Engineer: The target is the bacterial regulatory protein MarR: MNQRYSIEKNTGFIIYRTALALRAALQRALKEQEFDITPEQYGILHLLREEEGLSQKQIGNILFKDKPNISRMLDALEKKSLIRRQAADRRRYSIFLTEEGKKLAEEILPLRLQLEAKAFNGISAGEKEMLESIANKIYGNIS

The starting nanobody, numbered sequentially along its chain, is: QVQLVESGGGLVQPGRSLRLSCAASGYISSSSLMAWYRQAPGKQRELVASITSSGFTYYADSVKGRFTISRDNGKNTVYLQMNSLKPEDTAVYYCNVRARKYWGQGTQVTVSS

Co-folded model of the target and the binder:
């Protein structure tokens, strides 16, 4: 007996749809509070709040964004005075939050935590850890 | 068209407590973020604490452990319990709803011996 392919039972599609739903929920929360920032741009601010001084390449690798995409996103954030670039050596820059970038990241943090709690409602810490392990293995296999 | 009314400010000695209240009137979304900001003379307005409708909080490092934000969603009211007050807590405290949108007129808190 062979199972017929169904997109709604395809694990890859389930993961993809879940990521899209999480992004849309964050976008709605940001818009509702009238923050002028995309989920992707917030992702950069959140990352930099935890680990300042990252290079553009490091940020792109962590967020799985190609070089043109991450460059454009950083340019937009710099235009909004939310980040600044600082020379790390003669060929590379380290990326830092400005004071306004830090303030914005702090203002958004409770909303991100609320979204996370809602998304993982009814999911144990053990289940979350297992999901993280499986997802990271899949990511490693195809990246 | 949201109106915010702060209360509870005043003059107190160091080490004492105050409780600020802010009632929101008019229409607000049940998902609105509520916050307290403060501004000391000659300084920029700073975020003190914020709270989501589900109770997730943020606190500035300078007040963590001493201040507690809470809200009553049924009354559209946000509170700031300020314990162990210090002279550096002296500022006008502003109620804020929806981060970029609604501000109260402010209430003065003065901590002086």
């Amino acid at each position: 007996m062979n199972q017929r392919y169904s997109i709604e039972k395809n694990t890859g599609f389930i993961i993809y749809r879940t990521a899209l739903a999480l992004r849309a929920a964050l976008q709605r929360a940001l818009k509702e509070q009238e923050f002028d920032i995309t989920p992707e741009q917030y992702g950069i601010l959140h990352l930099l709040r935890e680990e300042e001084g990252l290079s553009q390449k490091q940020i792109g690798n962590i967020l799985f964004k190609d070089k043109p995409n991450i460059s454009r996103m950083l340019d937009a954030l710099e235009k909004k005075s939310l980040i600044r670039r600082q020379a790390a050596d003669r060929r590379r820059y380290s990326i830092f939050l400005t004071e306004e970038g830090k303030k914005l990241a702090e203002e958004i943090l409770p909303l991100r935590l609320q979204l996370e709690a809602k998304a993982f409602n009814g999911i144990s810490a053990g289940e979350k850890e297992m999901l993280e392990s499986i997802a990271n293995k899949i990511y490693g296999n195809i990246s | 068209q949201v109106q915010l009314v702060e209360s509870g400010g005043g003059l107190v000695q160091p080490g004492r407590s105050l409780r600020l209240s802010c009632a929101a009137s008019g229409y607000i979304s049940s998902s609105s973020l509520m916050a307290w900001y403060r501004q000391a003379p000659g300084k920029q307005r700073e975020l003190v604490a914020s709270i989501t409708s589900s109770g997730f909080t943020y606190y500035a490092d300078s007040v963590k452990g001493r201040f507690t934000i809470s809200r009553d969603n049924g009354k559209n009211t946000v509170y700031l319990q300020m314990n162990s007050l210090k002279p550096e807590d002296t500022a006008v405290y502003y109620c804020n709803v929806r981060a970029r949108k609604y501000w109260g007129q402010g209430t003065q808190v003065t901590v002086s011996s």

Analyst: All structures and binding outcomes here are computational predictions, and none comes from an assay.

Engineer: If we introduce Ser54Gln/Arg98Lys, should we expect the binder to improve?

Analyst: Yes, improvement is expected, and this candidate becomes the running best. In CDR2, Gln54 still rests against target Gln114 but loses serine's hydrogen bonds to it. In CDR3, Lys98 keeps the salt bridge to target Glu34 and trades a hydrogen bond to the target's Glu32 backbone for packing on its Gln33. These contacts don't clearly explain the gain, and neither substitution can be credited alone.

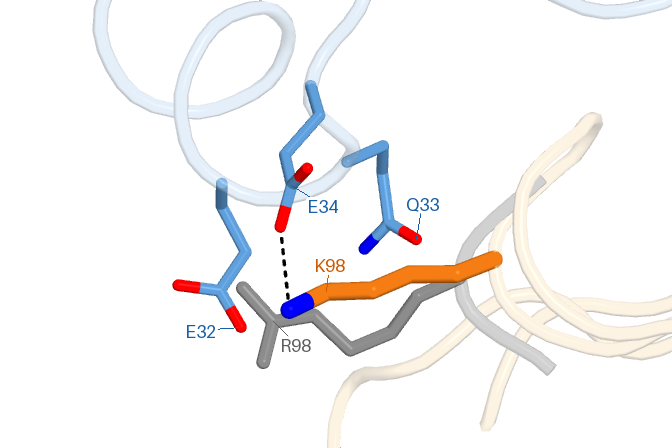
Arg98Lys, with the old side chain gray, the new one orange, and target Glu32, Gln33 and Glu34 blue. Throughout, dashed lines are the polar contacts of just the one model drawn; a bond that most other predictions lack is treated as absent in the text.

Engineer: Does Ser31Tyr/Ala99Tyr improve binding to the target?

Analyst: No, it makes predicted binding far worse. In CDR1, Tyr31 loses serine's hydrogen bond to target Glu32. In CDR3, Tyr99 keeps alanine's contact with target Phe35 and adds Gln33, Leu104 and Glu107, while binder Arg100 stops packing against that glutamate. Extra contacts need not make a better interface.

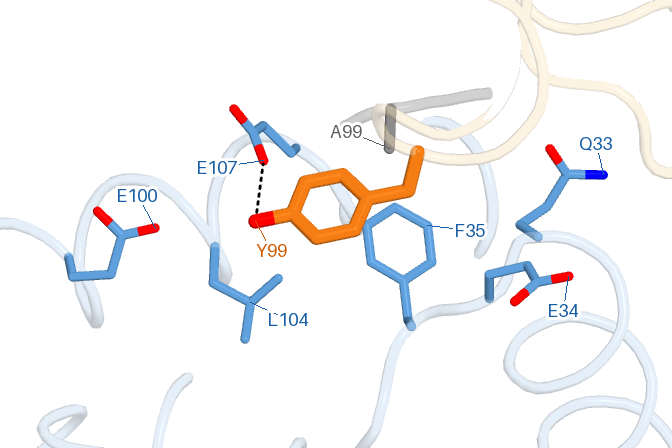
Ala99Tyr beside target Gln33, Phe35, Leu104 and Glu107.

Engineer: Does Leu33Tyr hurt binding?

Analyst: Yes, it is predicted to hurt badly. This CDR1 leucine hydrogen-bonds through its backbone to target Gln33. With tyrosine no reliable pose emerges, perhaps because the rigid ring is too bulky here.

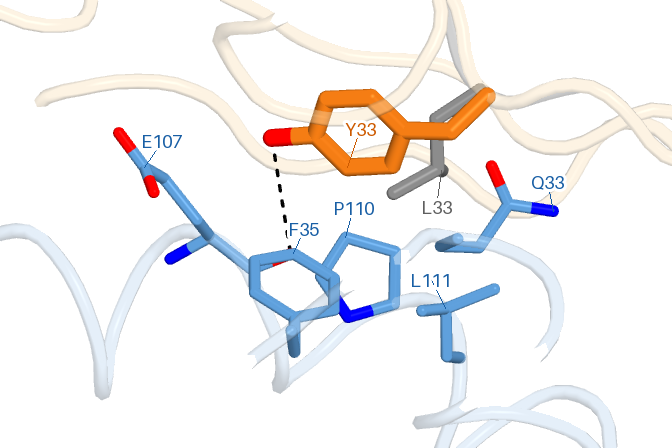
Leu33Tyr near target Gln33, Phe35, Pro110 and Leu111.

Engineer: Is binding lower or higher after Ser50Asp/Phe56Ala?

Analyst: Much lower, as computed, and the binder's placement becomes uncertain. In CDR2, Ser50 only grazes target Pro110, whereas Phe56 covers target Leu113, Gln114 and Ala117. Removing the ring probably costs hydrophobic packing, and aspartate may be repelled by nearby target glutamates.

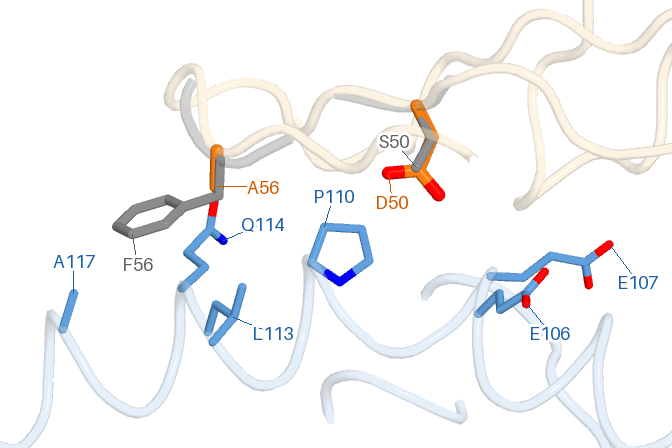
Ser50Asp/Phe56Ala laid onto the earlier pose, with target Glu106, Glu107, Pro110, Leu113 and Ala117.

Engineer: How does Ser31Asn/Arg100Tyr affect the thermodynamic favourability of binding?

Analyst: It is predicted to fall steeply. Asn31 preserves serine's hydrogen bonds. In CDR3, Arg100 forms salt bridges with target Glu100 and Glu107 and leans on Leu104, but Tyr100 offers only a hydrogen bond to Glu107. Binder Lys98 also loses its salt bridge. Losing positive charge against this acidic patch is a plausible cause.

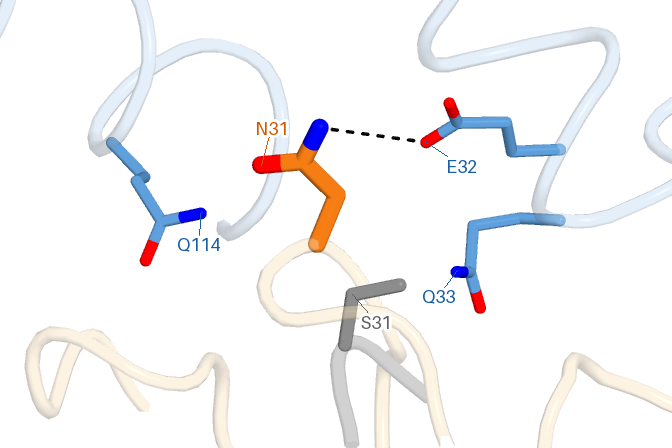
Ser31Asn with target Glu32, Gln33 and Gln114.

Engineer: Should we expect an improvement from Tyr58Phe/Arg100Gln?

Analyst: No, expect a large decline. In CDR2, Phe58 still lies against target Glu106 and Pro110 but lacks the hydroxyl that bonds to Glu106. Gln100 makes no lasting contact, and binder Lys98 shifts its salt bridge from target Glu34 to Glu107. Both substitutions remove polar interactions, so either could contribute.

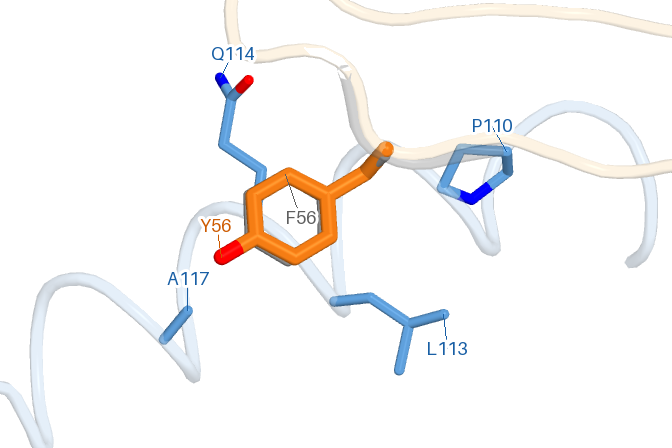
Tyr58Phe among target Arg49, Glu106, Leu109 and Pro110.

Engineer: Does Ser53Glu/Arg100Ser improve binding?

Analyst: No, modelled binding is worse. CDR2 position 53 hardly reaches target Gln114 with either residue. Ser100 gives up arginine's salt bridges, and binder Lys98 again loses its bridge to target Glu34. This suggests Arg100 matters, although none of these candidates changes it alone.

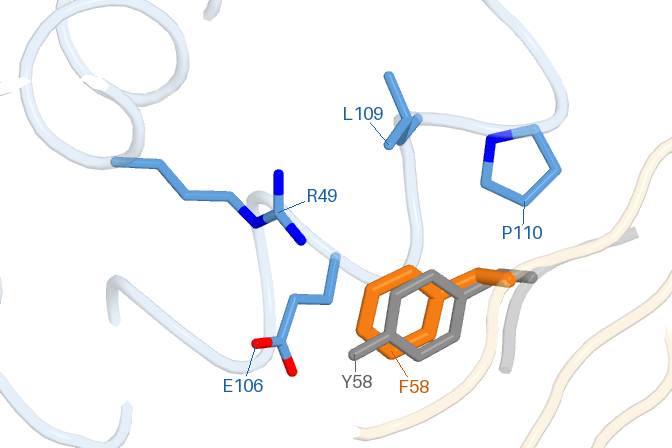

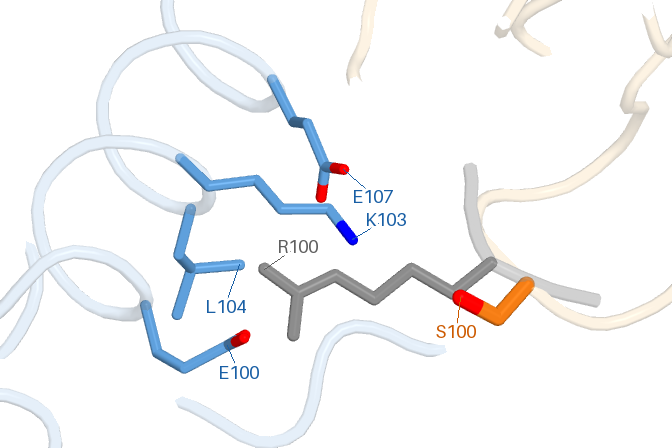

Arg100Ser facing target Glu100, Lys103, Leu104 and Glu107.

Engineer: Does Ser32His/Thr57Asp hurt binding?

Analyst: Yes, it is predicted to hurt. In CDR1, serine's faint contact with target Gln33 gives way to histidine packing on target Glu32, and neighbouring binder Leu33 loses its backbone hydrogen bond. In CDR2, position 57 stays peripheral. A disturbed CDR1 or the added negative charge could be responsible.

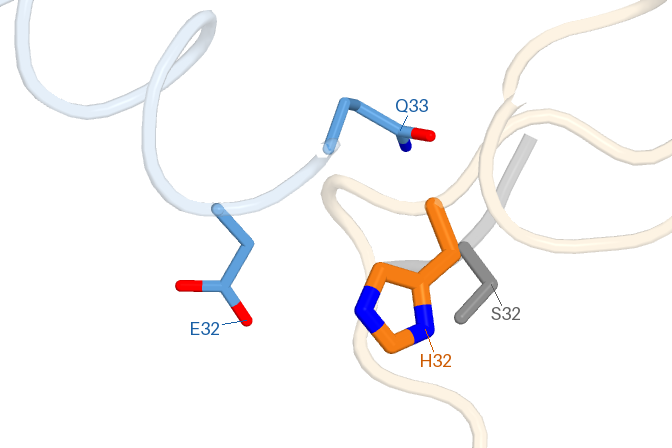
Ser32His next to target Glu32 and Gln33.

Engineer: Is binding lower or higher after Leu33Met?

Analyst: Higher, by prediction, making this the running best. Met33 keeps the backbone hydrogen bond and adds packing against target Gln33, Pro110 and Leu111. Its flexible, unbranched chain probably reaches nonpolar surface that leucine misses. Nearby, binder Gln54 gains a backbone hydrogen bond to target Gln114 and binder Phe56 reaches Pro110, though binder Thr52 loses contact with Leu111.

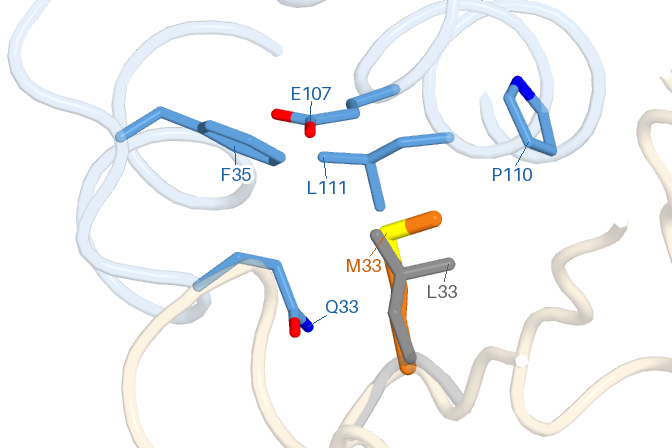
Leu33Met with target Gln33, Pro110 and Leu111.

Engineer: What does Met33Ala/Gln54Leu do to the favourability of binding?

Analyst: The computed favourability drops sharply, with no dependable pose. Alanine is presumably too short to replace methionine's packing, while leucine puts a nonpolar group beside target Gln114. Their effects can't be separated.

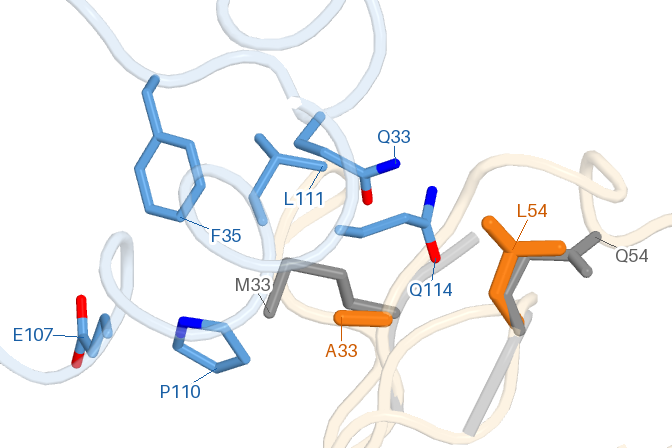
Met33Ala/Gln54Leu laid onto the earlier pose, with target Gln33, Pro110, Leu111 and Gln114.

Engineer: If we introduce Phe56Ile, should the binder improve?

Analyst: No, expect a decline. Ile56 retains contact with target Pro110 and Gln114 but loses Leu113 and Ala117. Hydrophobicity alone seems insufficient, since the broad ring spans more of this helix.

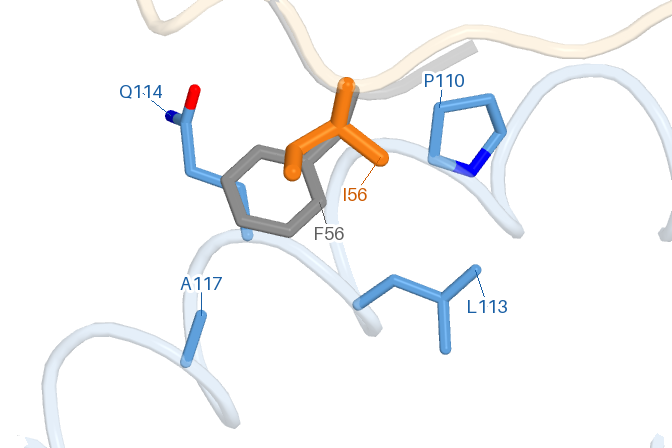
Phe56Ile against target Pro110, Leu113, Gln114 and Ala117.

Engineer: Does Thr57Trp/Ala99Val improve binding?

Analyst: No, predicted binding weakens. Trp57, like threonine, merely brushes target Pro110. Val99 keeps the contact with target Phe35 and adds Glu107. The contacts leave this decline unexplained.

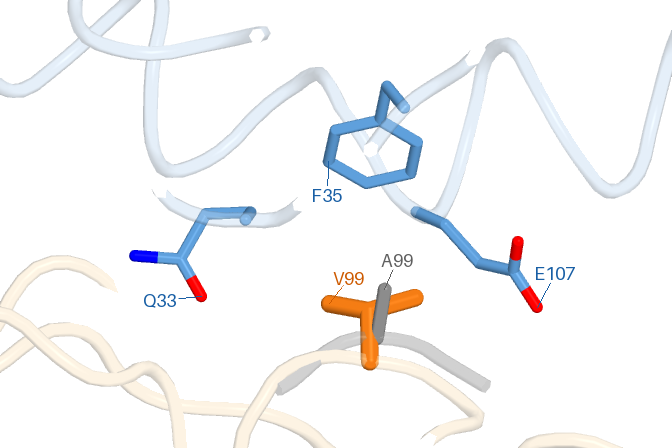
Ala99Val near target Gln33, Phe35 and Glu107.

Engineer: Does Met33Arg hurt binding?

Analyst: Yes, it is expected to hurt. Arg33 keeps the backbone hydrogen bond but packs against target Phe35 instead of Gln33, Pro110 and Leu111. Despite the target's many glutamates, this spot appears to prefer a nonpolar chain to a positive charge.

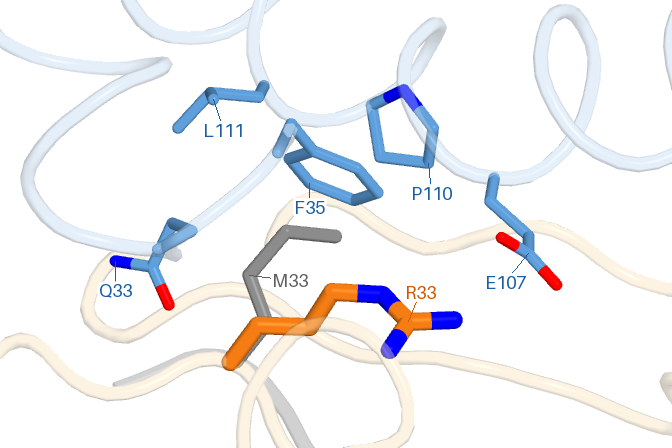
Met33Arg among target Gln33, Phe35, Pro110 and Leu111.

Engineer: Is binding lower or higher with Thr52Val/Ala99Val?

Analyst: Far lower in the prediction, and no trustworthy pose remains. In CDR2, Thr52 sits against target Pro110 and Gln114 and hydrogen-bonds to the latter. Valine has a similar shape without the hydroxyl, which may matter, but Val99 could share the blame.

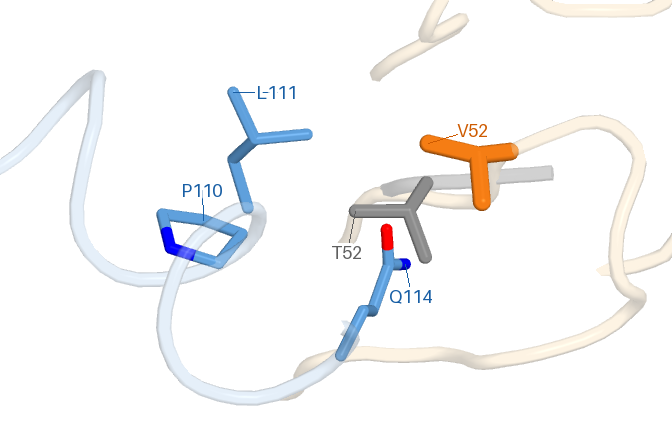
Thr52Val beside target Pro110, Leu111 and Gln114.

Engineer: How is the favourability of binding affected by Thr52Ser?

Analyst: It goes down greatly, as modelled. Ser52 keeps both the packing and the hydrogen bond to target Gln114, so the contacts don't account for it. Threonine's methyl may fill space or steady the hydroxyl.

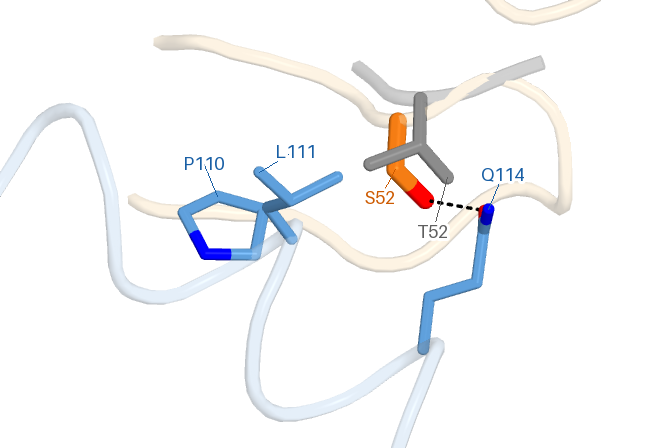
Thr52Ser with target Pro110, Leu111 and Gln114.

Engineer: If we introduce Ser50Asn/Ser53Asp, should we expect improvement?

Analyst: Yes, improvement is expected, and this becomes the running best. Where serine only skims target Pro110, Asn50 packs against it and hydrogen-bonds to the backbone of target Glu107. Position 53 remains barely in reach of target Gln114. The longer, neutral amide offers a plausible explanation, but its effect isn't isolated.

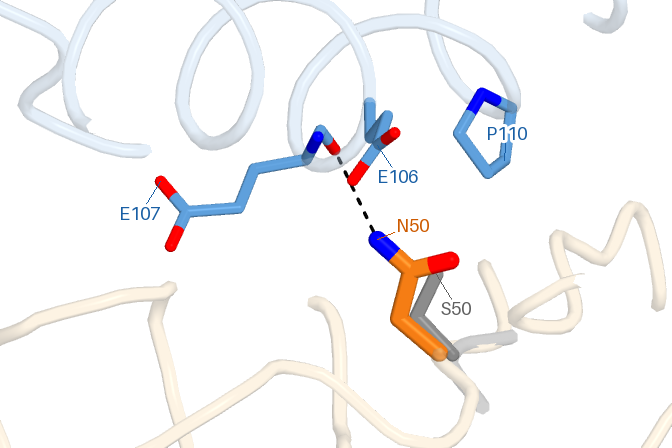
Ser50Asn near target Glu106, Glu107 and Pro110.

Engineer: Which design is best overall?

Analyst: The one carrying Leu33Met/Ser50Asn/Ser53Asp/Ser54Gln/Arg98Lys. It is predicted to bind far better than the start, with a confidently modelled interface. Its sequence is: QVQLVESGGGLVQPGRSLRLSCAASGYISSSSMMAWYRQAPGKQRELVANITDQGFTYYADSVKGRFTISRDNGKNTVYLQMNSLKPEDTAVYYCNVKARKYWGQGTQVTVSS

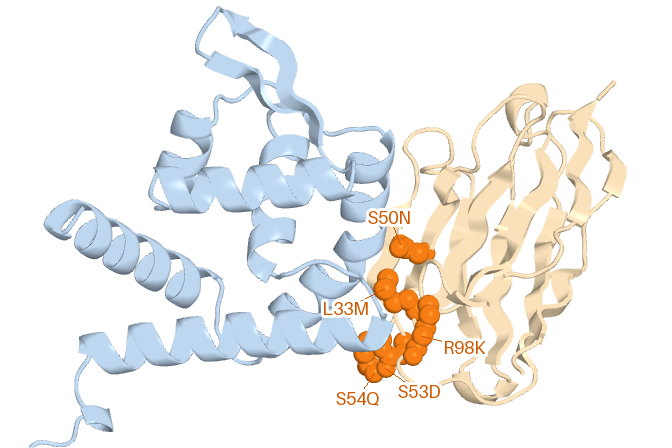
The final complex, with the target pale blue, the binder pale orange and side chains that differ from the start as orange spheres.

Engineer: What does this target want from a binder?

Analyst: Along the target helix from Pro110 to Ala117, the predictions favor closely fitted packing: flexible, nonpolar methionine at binder position 33, threonine at 52 and phenylalanine at 56. Beside these, the best design has Asn50 bonding to the target backbone, Tyr58 to target Glu106, and framework Tyr37 to target Glu107.

They also favor a positive CDR3, with Lys98 and Lys101 pairing with target Glu34, and Arg100 with target Glu100 and Glu107. Small residues appear to suit binder position 31, where serine bonds to target Glu32, and 99, where alanine meets target Phe35.

Single substitutions argue against tyrosine or arginine at binder position 33, serine at 52 and isoleucine at 56. Paired ones suggest, less firmly, that a design should avoid replacing Arg100, enlarging Ala99, or placing tyrosine at 31 or aspartate at 50.